The binder covered a largely hydrophobic surface of the bacterial killer suppression protein, where the target's N-terminal helix lies beside the edge of a beta sheet. The starting design, a 68-residue minibinder, laid two helices over this patch and ran its tail along the target's last strand.

Target sequence: MARTIMNRLAVLKNAQTLSLVPATRPERRHQLTGGRGGQYAVDLVHPHRLIFVPRHKPLPRRTGGGLDTDRVTAITILEVIDYH

Starting binder: PSEEVKKGVEAFAKKHPDVVKELEEEAKKEGLDSPENIFILTLIAYALDKISKGGLKSVSHDVDLPLQ

Backbone model:
Amino acid sequence: MARTIMNRLAVLKNAQTLSLVPATRPERRHQLTGGRGGQYAVDLVHPHRLIFVPRHKPLPRRTGGGLDTDRVTAITILEVIDYH
Amino acid sequence: PSEEVKKGVEAFAKKHPDVVKELEEEAKKEGLDSPENIFILTLIAYALDKISKGGLKSVSHDVDLPLQ
Repeated sequence: MARTIMNRLAVLKNAQTLSLVPATRPERRHQLTGGRGGQYAVDLVHPHRLIFVPRHKPLPRRTGGGLDTDRVTAITILEVIDYH
Repeated sequence: PSEEVKKGVEAFAKKHPDVVKELEEEAKKEGLDSPENIFILTLIAYALDKISKGGLKSVSHDVDLPLQ
């Protein structure tokens, strides 16, 4: 448990931008949809996830209007959830 | 994080000094053993404990994290 928690914080702290947080296992960074639109998750110890959002004003956008994860350098960790 | 969350994390840390020690040891390996980072790590452990043992689906704690 402690190693996994530490590894996820290290991945987040050591990434220069959100785009560098792996979308592959074990981290599995991914964007959430629906009622959690605009939120992101990484896996913790199964089945838990760490939920966070970018912390910028204004949010960095690409030309197409989506979040420019290459320019996200700060986040707010919102919650830990049991996501099923 | 709220004062209620901060108090819960502190109580958890007092009840589980072994967990905090493990987090500190792991954090030292990565150079992330600042008091702020140890608090964040302990908060995540506290949240996992509350979900698994308290029957909660989530724990909300809003913590700002600047990336590298």

The structures were all predicted, and each verdict on binding came from scoring those modelled interfaces, with nothing measured. Every changed residue belongs to the binder, and its contact partners belong to the target.

## Candidate 1

The first changes were p.Val63Trp + p.Leu67Ile. Val63 had paired through its backbone with target Ile77, while Leu67 had rested against Thr17, Thr73 and Ile75. The result was inferior to the start by the score. Trp63 added no packing despite its bulk, Ile67 traded Thr17 for Ala15 and Gln16, and binder His61 lost its packing against Ile77 and Glu79. Either change could have been responsible.

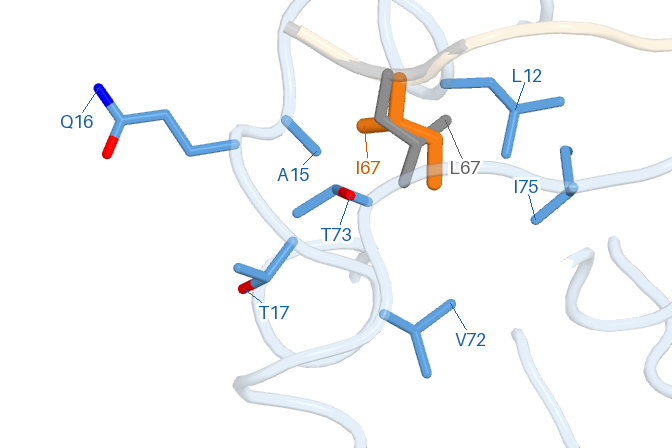
Binder p.Leu67Ile near target Ala15, Gln16, Thr17, Thr73 and Ile75, with the old side chain gray, the new one orange and target residues blue. In every panel, a dashed line is a polar contact in that particular model; the text counts only contacts that most of the models share.

## Candidate 2

In p.Leu48Ile + p.Pro66Gly, the helical leucine had contacted target Met1, Ile5, His48 and Val80, whereas the tail proline had only grazed the surface. The predicted effect was positive, and both changes entered the running best. Ile48 kept those partners except Val80, Gly66 remained peripheral, and binder Leu67 gained Ala74. Glycine may have let the tail settle, though neither change was tested alone.

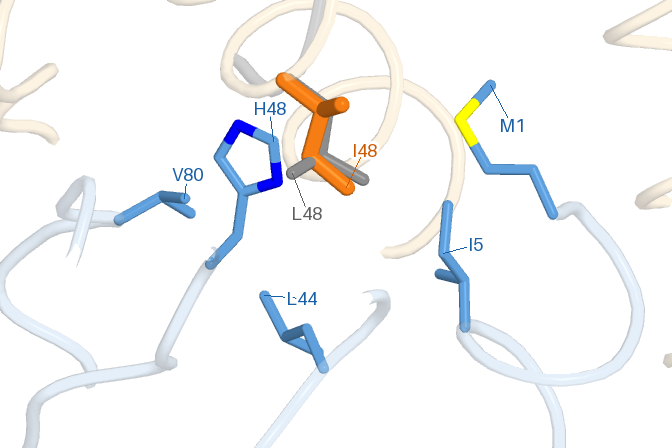
Binder p.Leu48Ile among target Met1, Ile5, Leu44, His48 and Val80.

## Candidate 3

Next, p.Val59Leu lengthened a residue just ahead of the binder's strand, whose backbone had bonded to target Val80. The change was expected to hurt. Leucine kept that hydrogen bond and gained nothing, so the contacts left the loss unexplained.

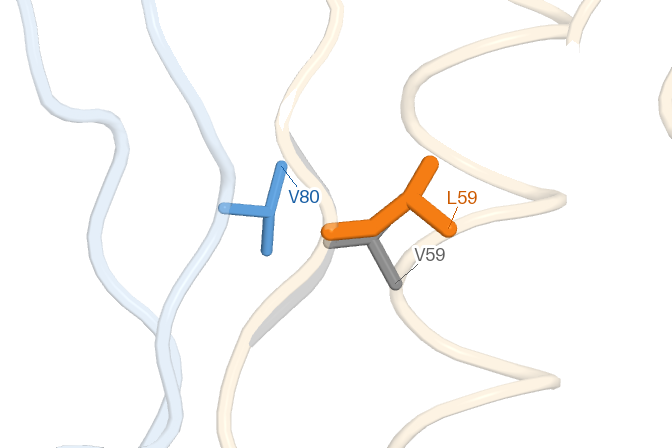
Binder p.Val59Leu beside target Val80.

## Candidate 4

The same leucine returned in p.Val59Leu + p.Asp64Glu. Val59 had paired with target Val80, and Asp64, on the strand, had made a salt bridge to Arg55 and a hydrogen bond to Thr76. By the score, this was inferior to the running best. The backbone pairing and salt bridge survived, but the Thr76 bond did not. Glutamate was perhaps too long to serve both partners, although Leu59 alone had already been unfavorable.

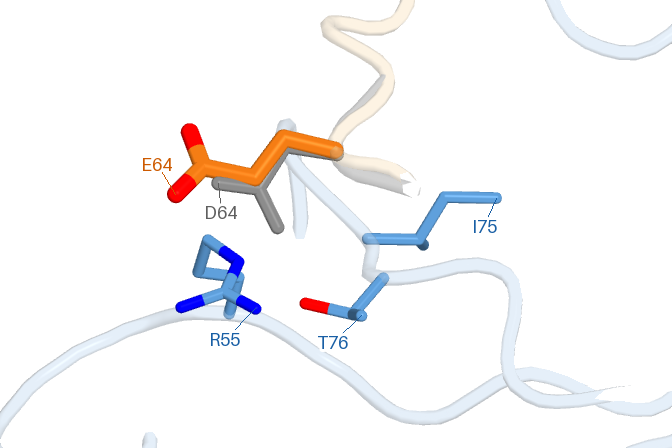
Binder p.Asp64Glu with target Arg55, Ile75 and Thr76.

## Candidate 5

Here p.Leu67Ile came alone. The leucine had nestled among target Ala15, Thr17, Thr73, Ala74 and Ile75, with a backbone bond to Thr73. The predicted effect was negative. Isoleucine touched only Thr73 and lost the bond, suggesting that branching so close to the main chain suited this loop poorly.

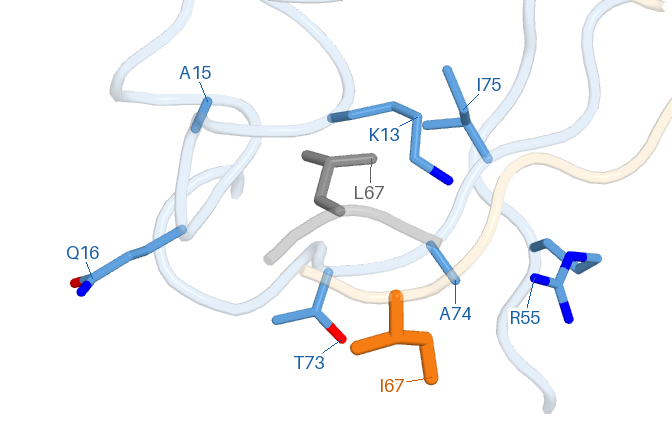
Binder p.Leu67Ile near target Ala15, Thr73, Ala74 and Ile75.

## Candidate 6

With p.Ile48Asn, an amide replaced the hydrocarbon that had lain against target Met1, Ile5 and His48. This candidate was inferior by the score. Asparagine touched and hydrogen-bonded to target His48 but abandoned Met1 and Ile5, and some contacts elsewhere also disappeared. A polar bond probably could not repay the lost hydrophobic burial.

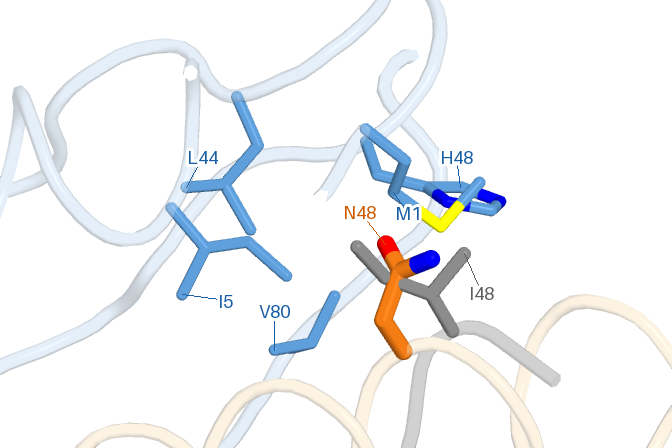
Binder p.Ile48Asn among target Met1, Ile5, Leu44, His48 and Val80.

## Candidate 7

The pair p.Leu23Ile + p.Asp64Glu altered both helix and strand. Leu23 had covered target Ala2 and Ile5, and Asp64 had engaged Arg55 and Thr76. The predicted effect was strongly negative. Ile23 merely brushed Ala2, while Glu64 again held Arg55 and released Thr76. Loosening two separate regions might explain the size of the drop, but their shares could not be separated.

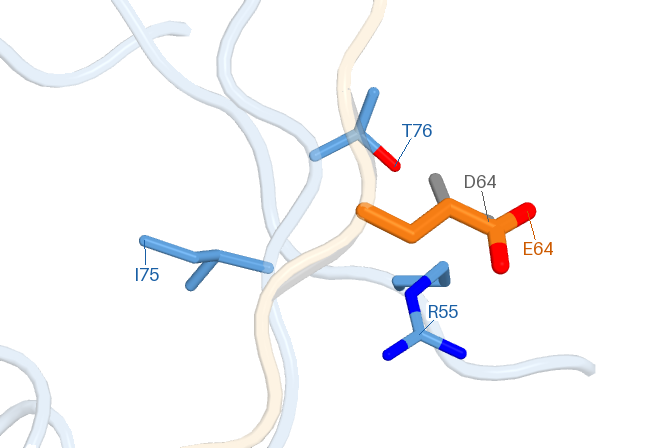
Binder p.Asp64Glu beside target Arg55, Ile75 and Thr76.

## Candidate 8

Then came p.Ile51Ala + p.Leu67His. Ile51, on the third helix, had leaned on target His48, Val80 and Ile81, and Leu67 had occupied the patch around Thr17 and Ile75. Together the changes were expected to help, and both were carried forward.

The pose shifted. Ala51 touched only Val80, His67 made a backbone bond to Lys13, and binder Asn37 and Ile40 picked up Lys13 and Leu9, respectively. The tail also changed register: binder Val59 now paired with Leu78, and Leu65 with Thr73, taking over much of Leu67's former site. The benefit plausibly came from this rearrangement, which could not be assigned to either change.

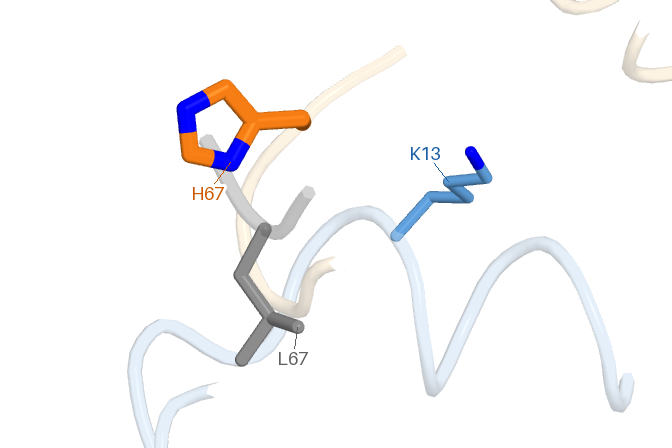
Binder p.Leu67His near target Lys13, with the old binder superposed on the new pose.

## Candidate 9

The changes p.Gly66Glu + p.Gln68Glu made the tail more acidic. Gly66 had formed backbone bonds with target Leu12, Lys13 and Ala15, while Gln68 had scarcely reached Lys13. The design was far inferior by the score. Glu66 only skimmed Gln16, Glu68 found no stable partner, and binder His67 lost its bond to Lys13. The loop may have needed a conformation that glycine adopts easily, though Glu68 could also have contributed.

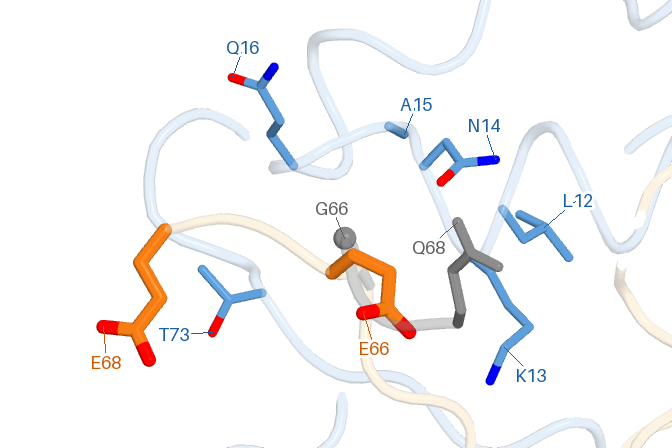
Binder p.Gly66Glu + p.Gln68Glu beside target Leu12 through Gln16 and Thr73.

## Candidate 10

The change p.Val59Leu recurred, now with the valine backbone bonded to target Leu78. Its predicted effect was about neutral, and valine stayed. Leucine added packing against Leu78 and Glu79, while binder His61 replaced Val63 against Ile77. The new register apparently tolerated a side chain that the old one had disfavored.

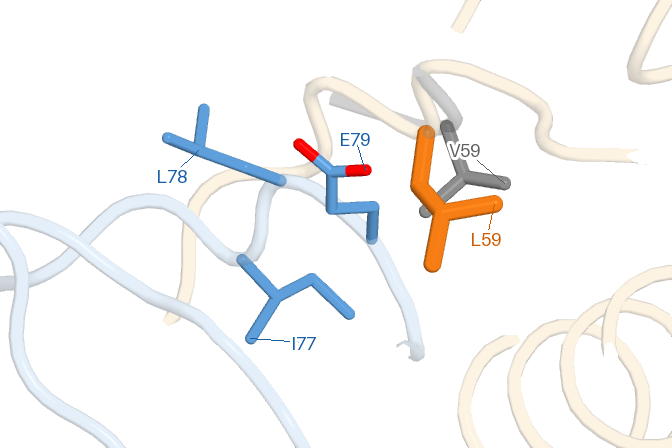
Binder p.Val59Leu along target Ile77, Leu78 and Glu79.

## Candidate 11

In p.Glu22Gly + p.Ala51Ile, both sites were helical: Glu22 had hardly met target Ala2, and Ala51 had touched Val80. The candidate was roughly level by the score and was not kept. Gly22 stayed marginal, and the restored isoleucine made only glancing contacts around Val80. Unless opposing effects cancelled, neither side chain mattered much in this pose.

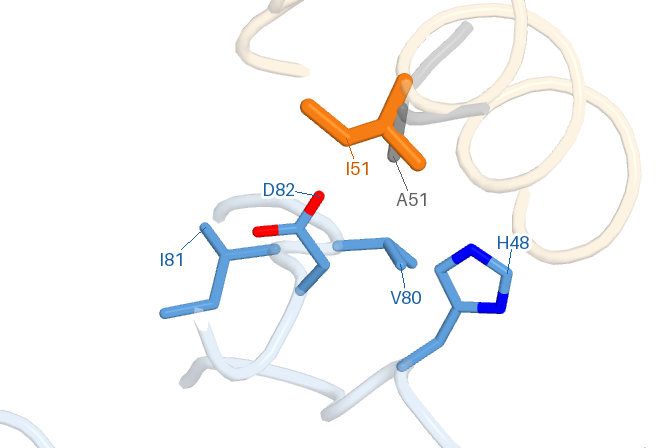
Binder p.Ala51Ile near target His48, Val80, Ile81 and Asp82.

## Candidate 12

Two amides entered the tail with p.Leu65Gln + p.His67Asn. Leu65 had sat among target Leu12, Thr17, Leu18, Thr73 and Ile75, and His67 had bonded to the Lys13 backbone. The pair was expected to hurt. Gln65 hydrogen-bonded to the Leu12 and Leu18 backbones but retained packing only with Thr73, and Asn67 made no lasting contact. Losing a hydrophobic anchor was a likely cause, though not an isolated one.

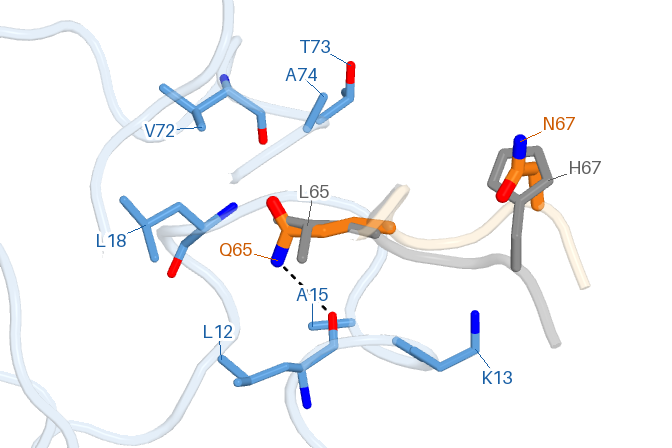
Binder p.Leu65Gln + p.His67Asn with target Leu12, Lys13, Leu18 and Thr73.

## Candidate 13

In the loop between the binder's contacting helices, p.Leu32Met replaced a leucine that had touched target Ala10 and Lys13. It proved superior by the score and became the running best. Methionine kept both partners and extended to Met6 and Leu9. Its longer, unbranched chain presumably followed the face of the target helix more closely.

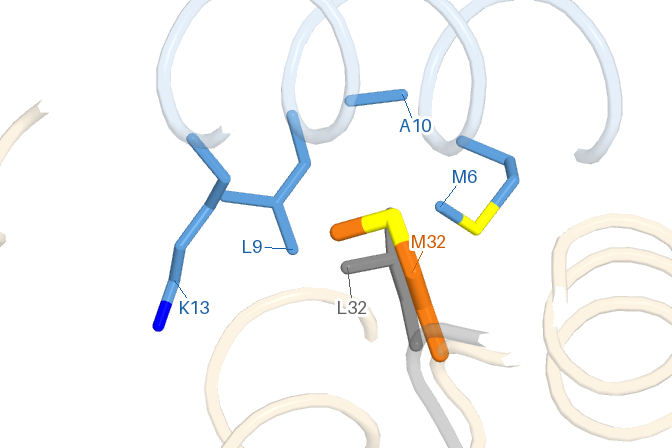
Binder p.Leu32Met against target Met6, Leu9, Ala10 and Lys13.

## Candidate 14

On this background, p.Val59Leu replaced a valine that had contacted target Ile77 and paired with Leu78. It was expected neither to help nor to hurt appreciably, so valine remained. Leucine again reached Leu78 and Glu79, and binder His61 gained Ile77 as Val63 lost it, which looked like an even exchange.

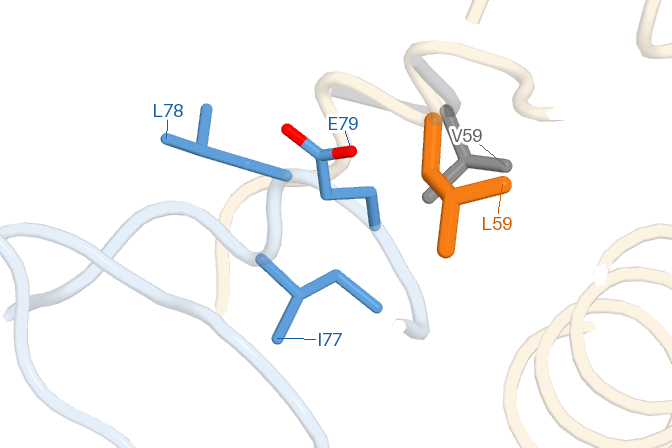
Binder p.Val59Leu beside target Ile77, Leu78 and Glu79.

## Candidate 15

The strand change p.His61Val removed a histidine that had held target Ile77 through backbone hydrogen bonding. The score was essentially unchanged, and histidine was retained. Valine preserved the pairing and added side-chain contact with Ile77, suggesting that the main chain did most of the work here.

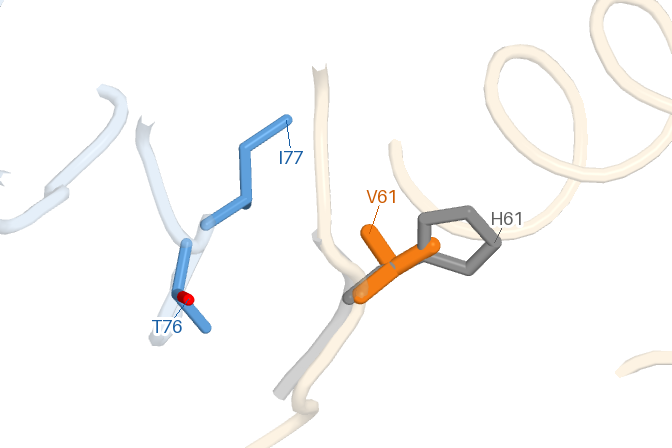
Binder p.His61Val next to target Thr76 and Ile77.

## Candidate 16

With p.Asp62Asn, the strand lost a charge that had formed a salt bridge with target Arg55, alongside a hydrogen bond to Thr76. The predicted effect was close to neutral, and the running best stood. Asparagine hydrogen-bonded to both partners. That probably sufficed, especially with binder Asp64 still countering the arginine's charge.

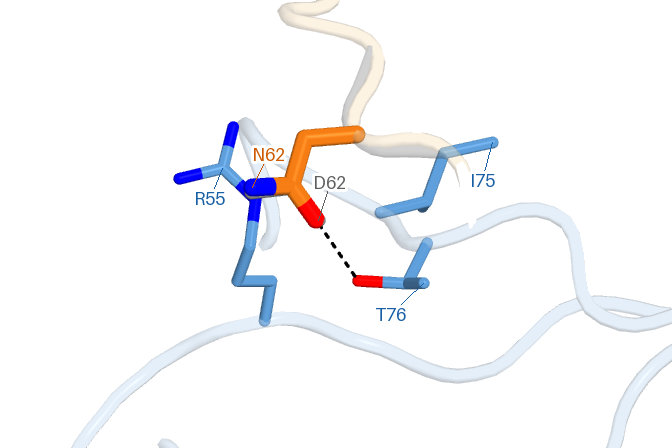
Binder p.Asp62Asn with target Arg55, Ile75 and Thr76.

## Candidate 17

The change p.Asp64Phe put an aromatic ring in place of the other carboxylate bridging to target Arg55. The outcome was inferior by the score. Phenylalanine settled against Ala74 and the salt bridge vanished. Contact with so small a side chain seemed poor compensation for the ion pair.

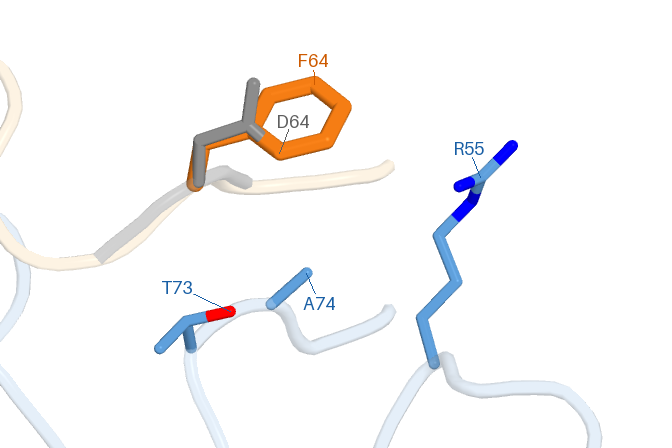
Binder p.Asp64Phe near target Arg55, Thr73 and Ala74.

## Candidate 18

At the start of the strand, p.Ser60Asp replaced a serine whose backbone had bonded to target Ile77. The predicted effect was positive, and aspartate joined the running best. It made the same bond and no new contact. A like-charge approach between binder Lys29 and target Arg3 disappeared elsewhere, but the local contacts offered no explanation.

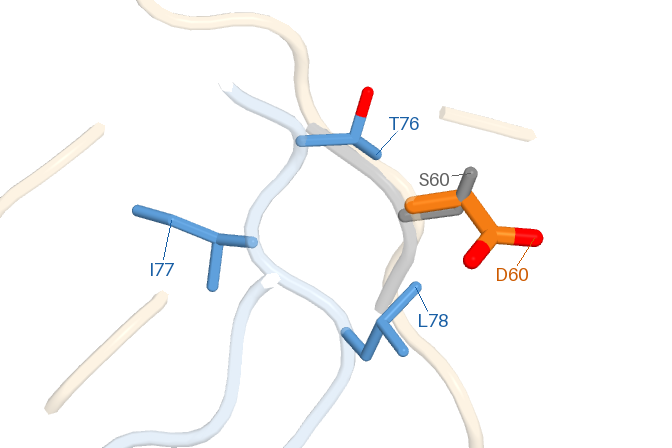
Binder p.Ser60Asp along target Thr76, Ile77 and Leu78.

## Candidate 19

The combination p.Asp60Ser + p.Val63Glu moved an acid along the strand. Asp60 had paired with target Ile77, and Val63 had fitted against Lys13, Ile75 and Ile77. This was expected to hurt considerably. Ser60 kept its pairing, while Glu63 gained a salt bridge to Lys13 but lost packing with both isoleucines. Undoing the previous gain probably explained part of the drop, and placing a charge on a hydrophobic patch the rest.

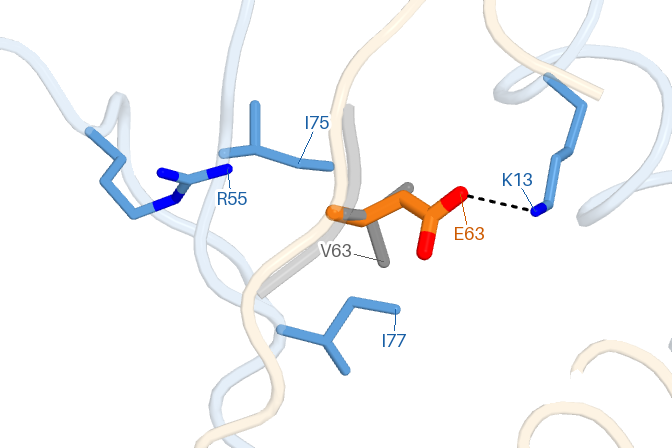
Binder p.Val63Glu among target Lys13, Arg55, Ile75 and Ile77.

## The overall best

Candidate 18 finished on top, carrying p.Leu32Met + p.Leu48Ile + p.Ile51Ala + p.Ser60Asp + p.Pro66Gly + p.Leu67His. It was far superior to the start by the score, and its interface was predicted with confidence.

Final binder: PSEEVKKGVEAFAKKHPDVVKELEEEAKKEGMDSPENIFILTLIAYAIDKASKGGLKSVDHDVDLGHQ

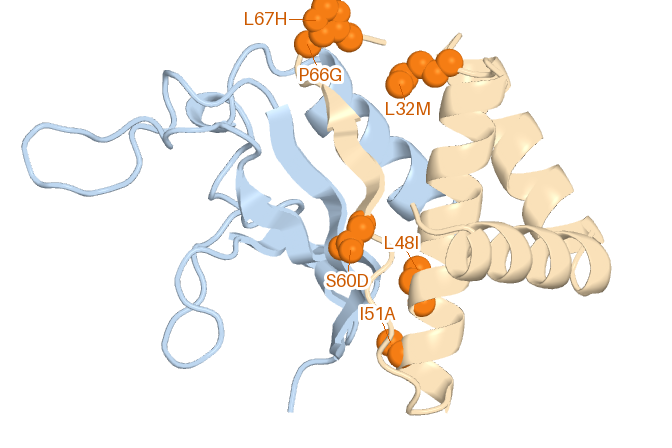
The final complex, with the target pale blue, the binder pale orange and side chains that differ from the start as orange spheres.

## What the predictions favored

Over the target's Ile5, Met6 and Leu9, the predictions favored hydrophobic cover, with methionine at binder position 32 and an aliphatic side chain at 48. Binder Leu23, Ile40, Leu41 and Ile44 completed that surface, although none was tested alone.

Along the target's strand edge, they favored backbone pairing supported by a few side chains: a nonpolar binder residue at 63 against Ile75 and Ile77, aspartate at 64 facing Arg55, and aspartate or asparagine at 62. Aspartate was preferred at 60 for unclear reasons, whereas extra packing at 59 or 61 brought no gain. In the tail, the preferred models seated Leu65 by target Leu12 and Leu18 and kept Gly66 against the end of the target helix.

The changes to avoid, by these predictions, were polar replacements at binder 48, 63 and 65, even when they made new hydrogen bonds or a salt bridge, along with larger residues at 64, glutamates at 66 and 68, and isoleucine at 23 or 67. Several of those warnings rested on paired changes or on the earlier pose, and position 59 showed that a preference could change once the strand moved.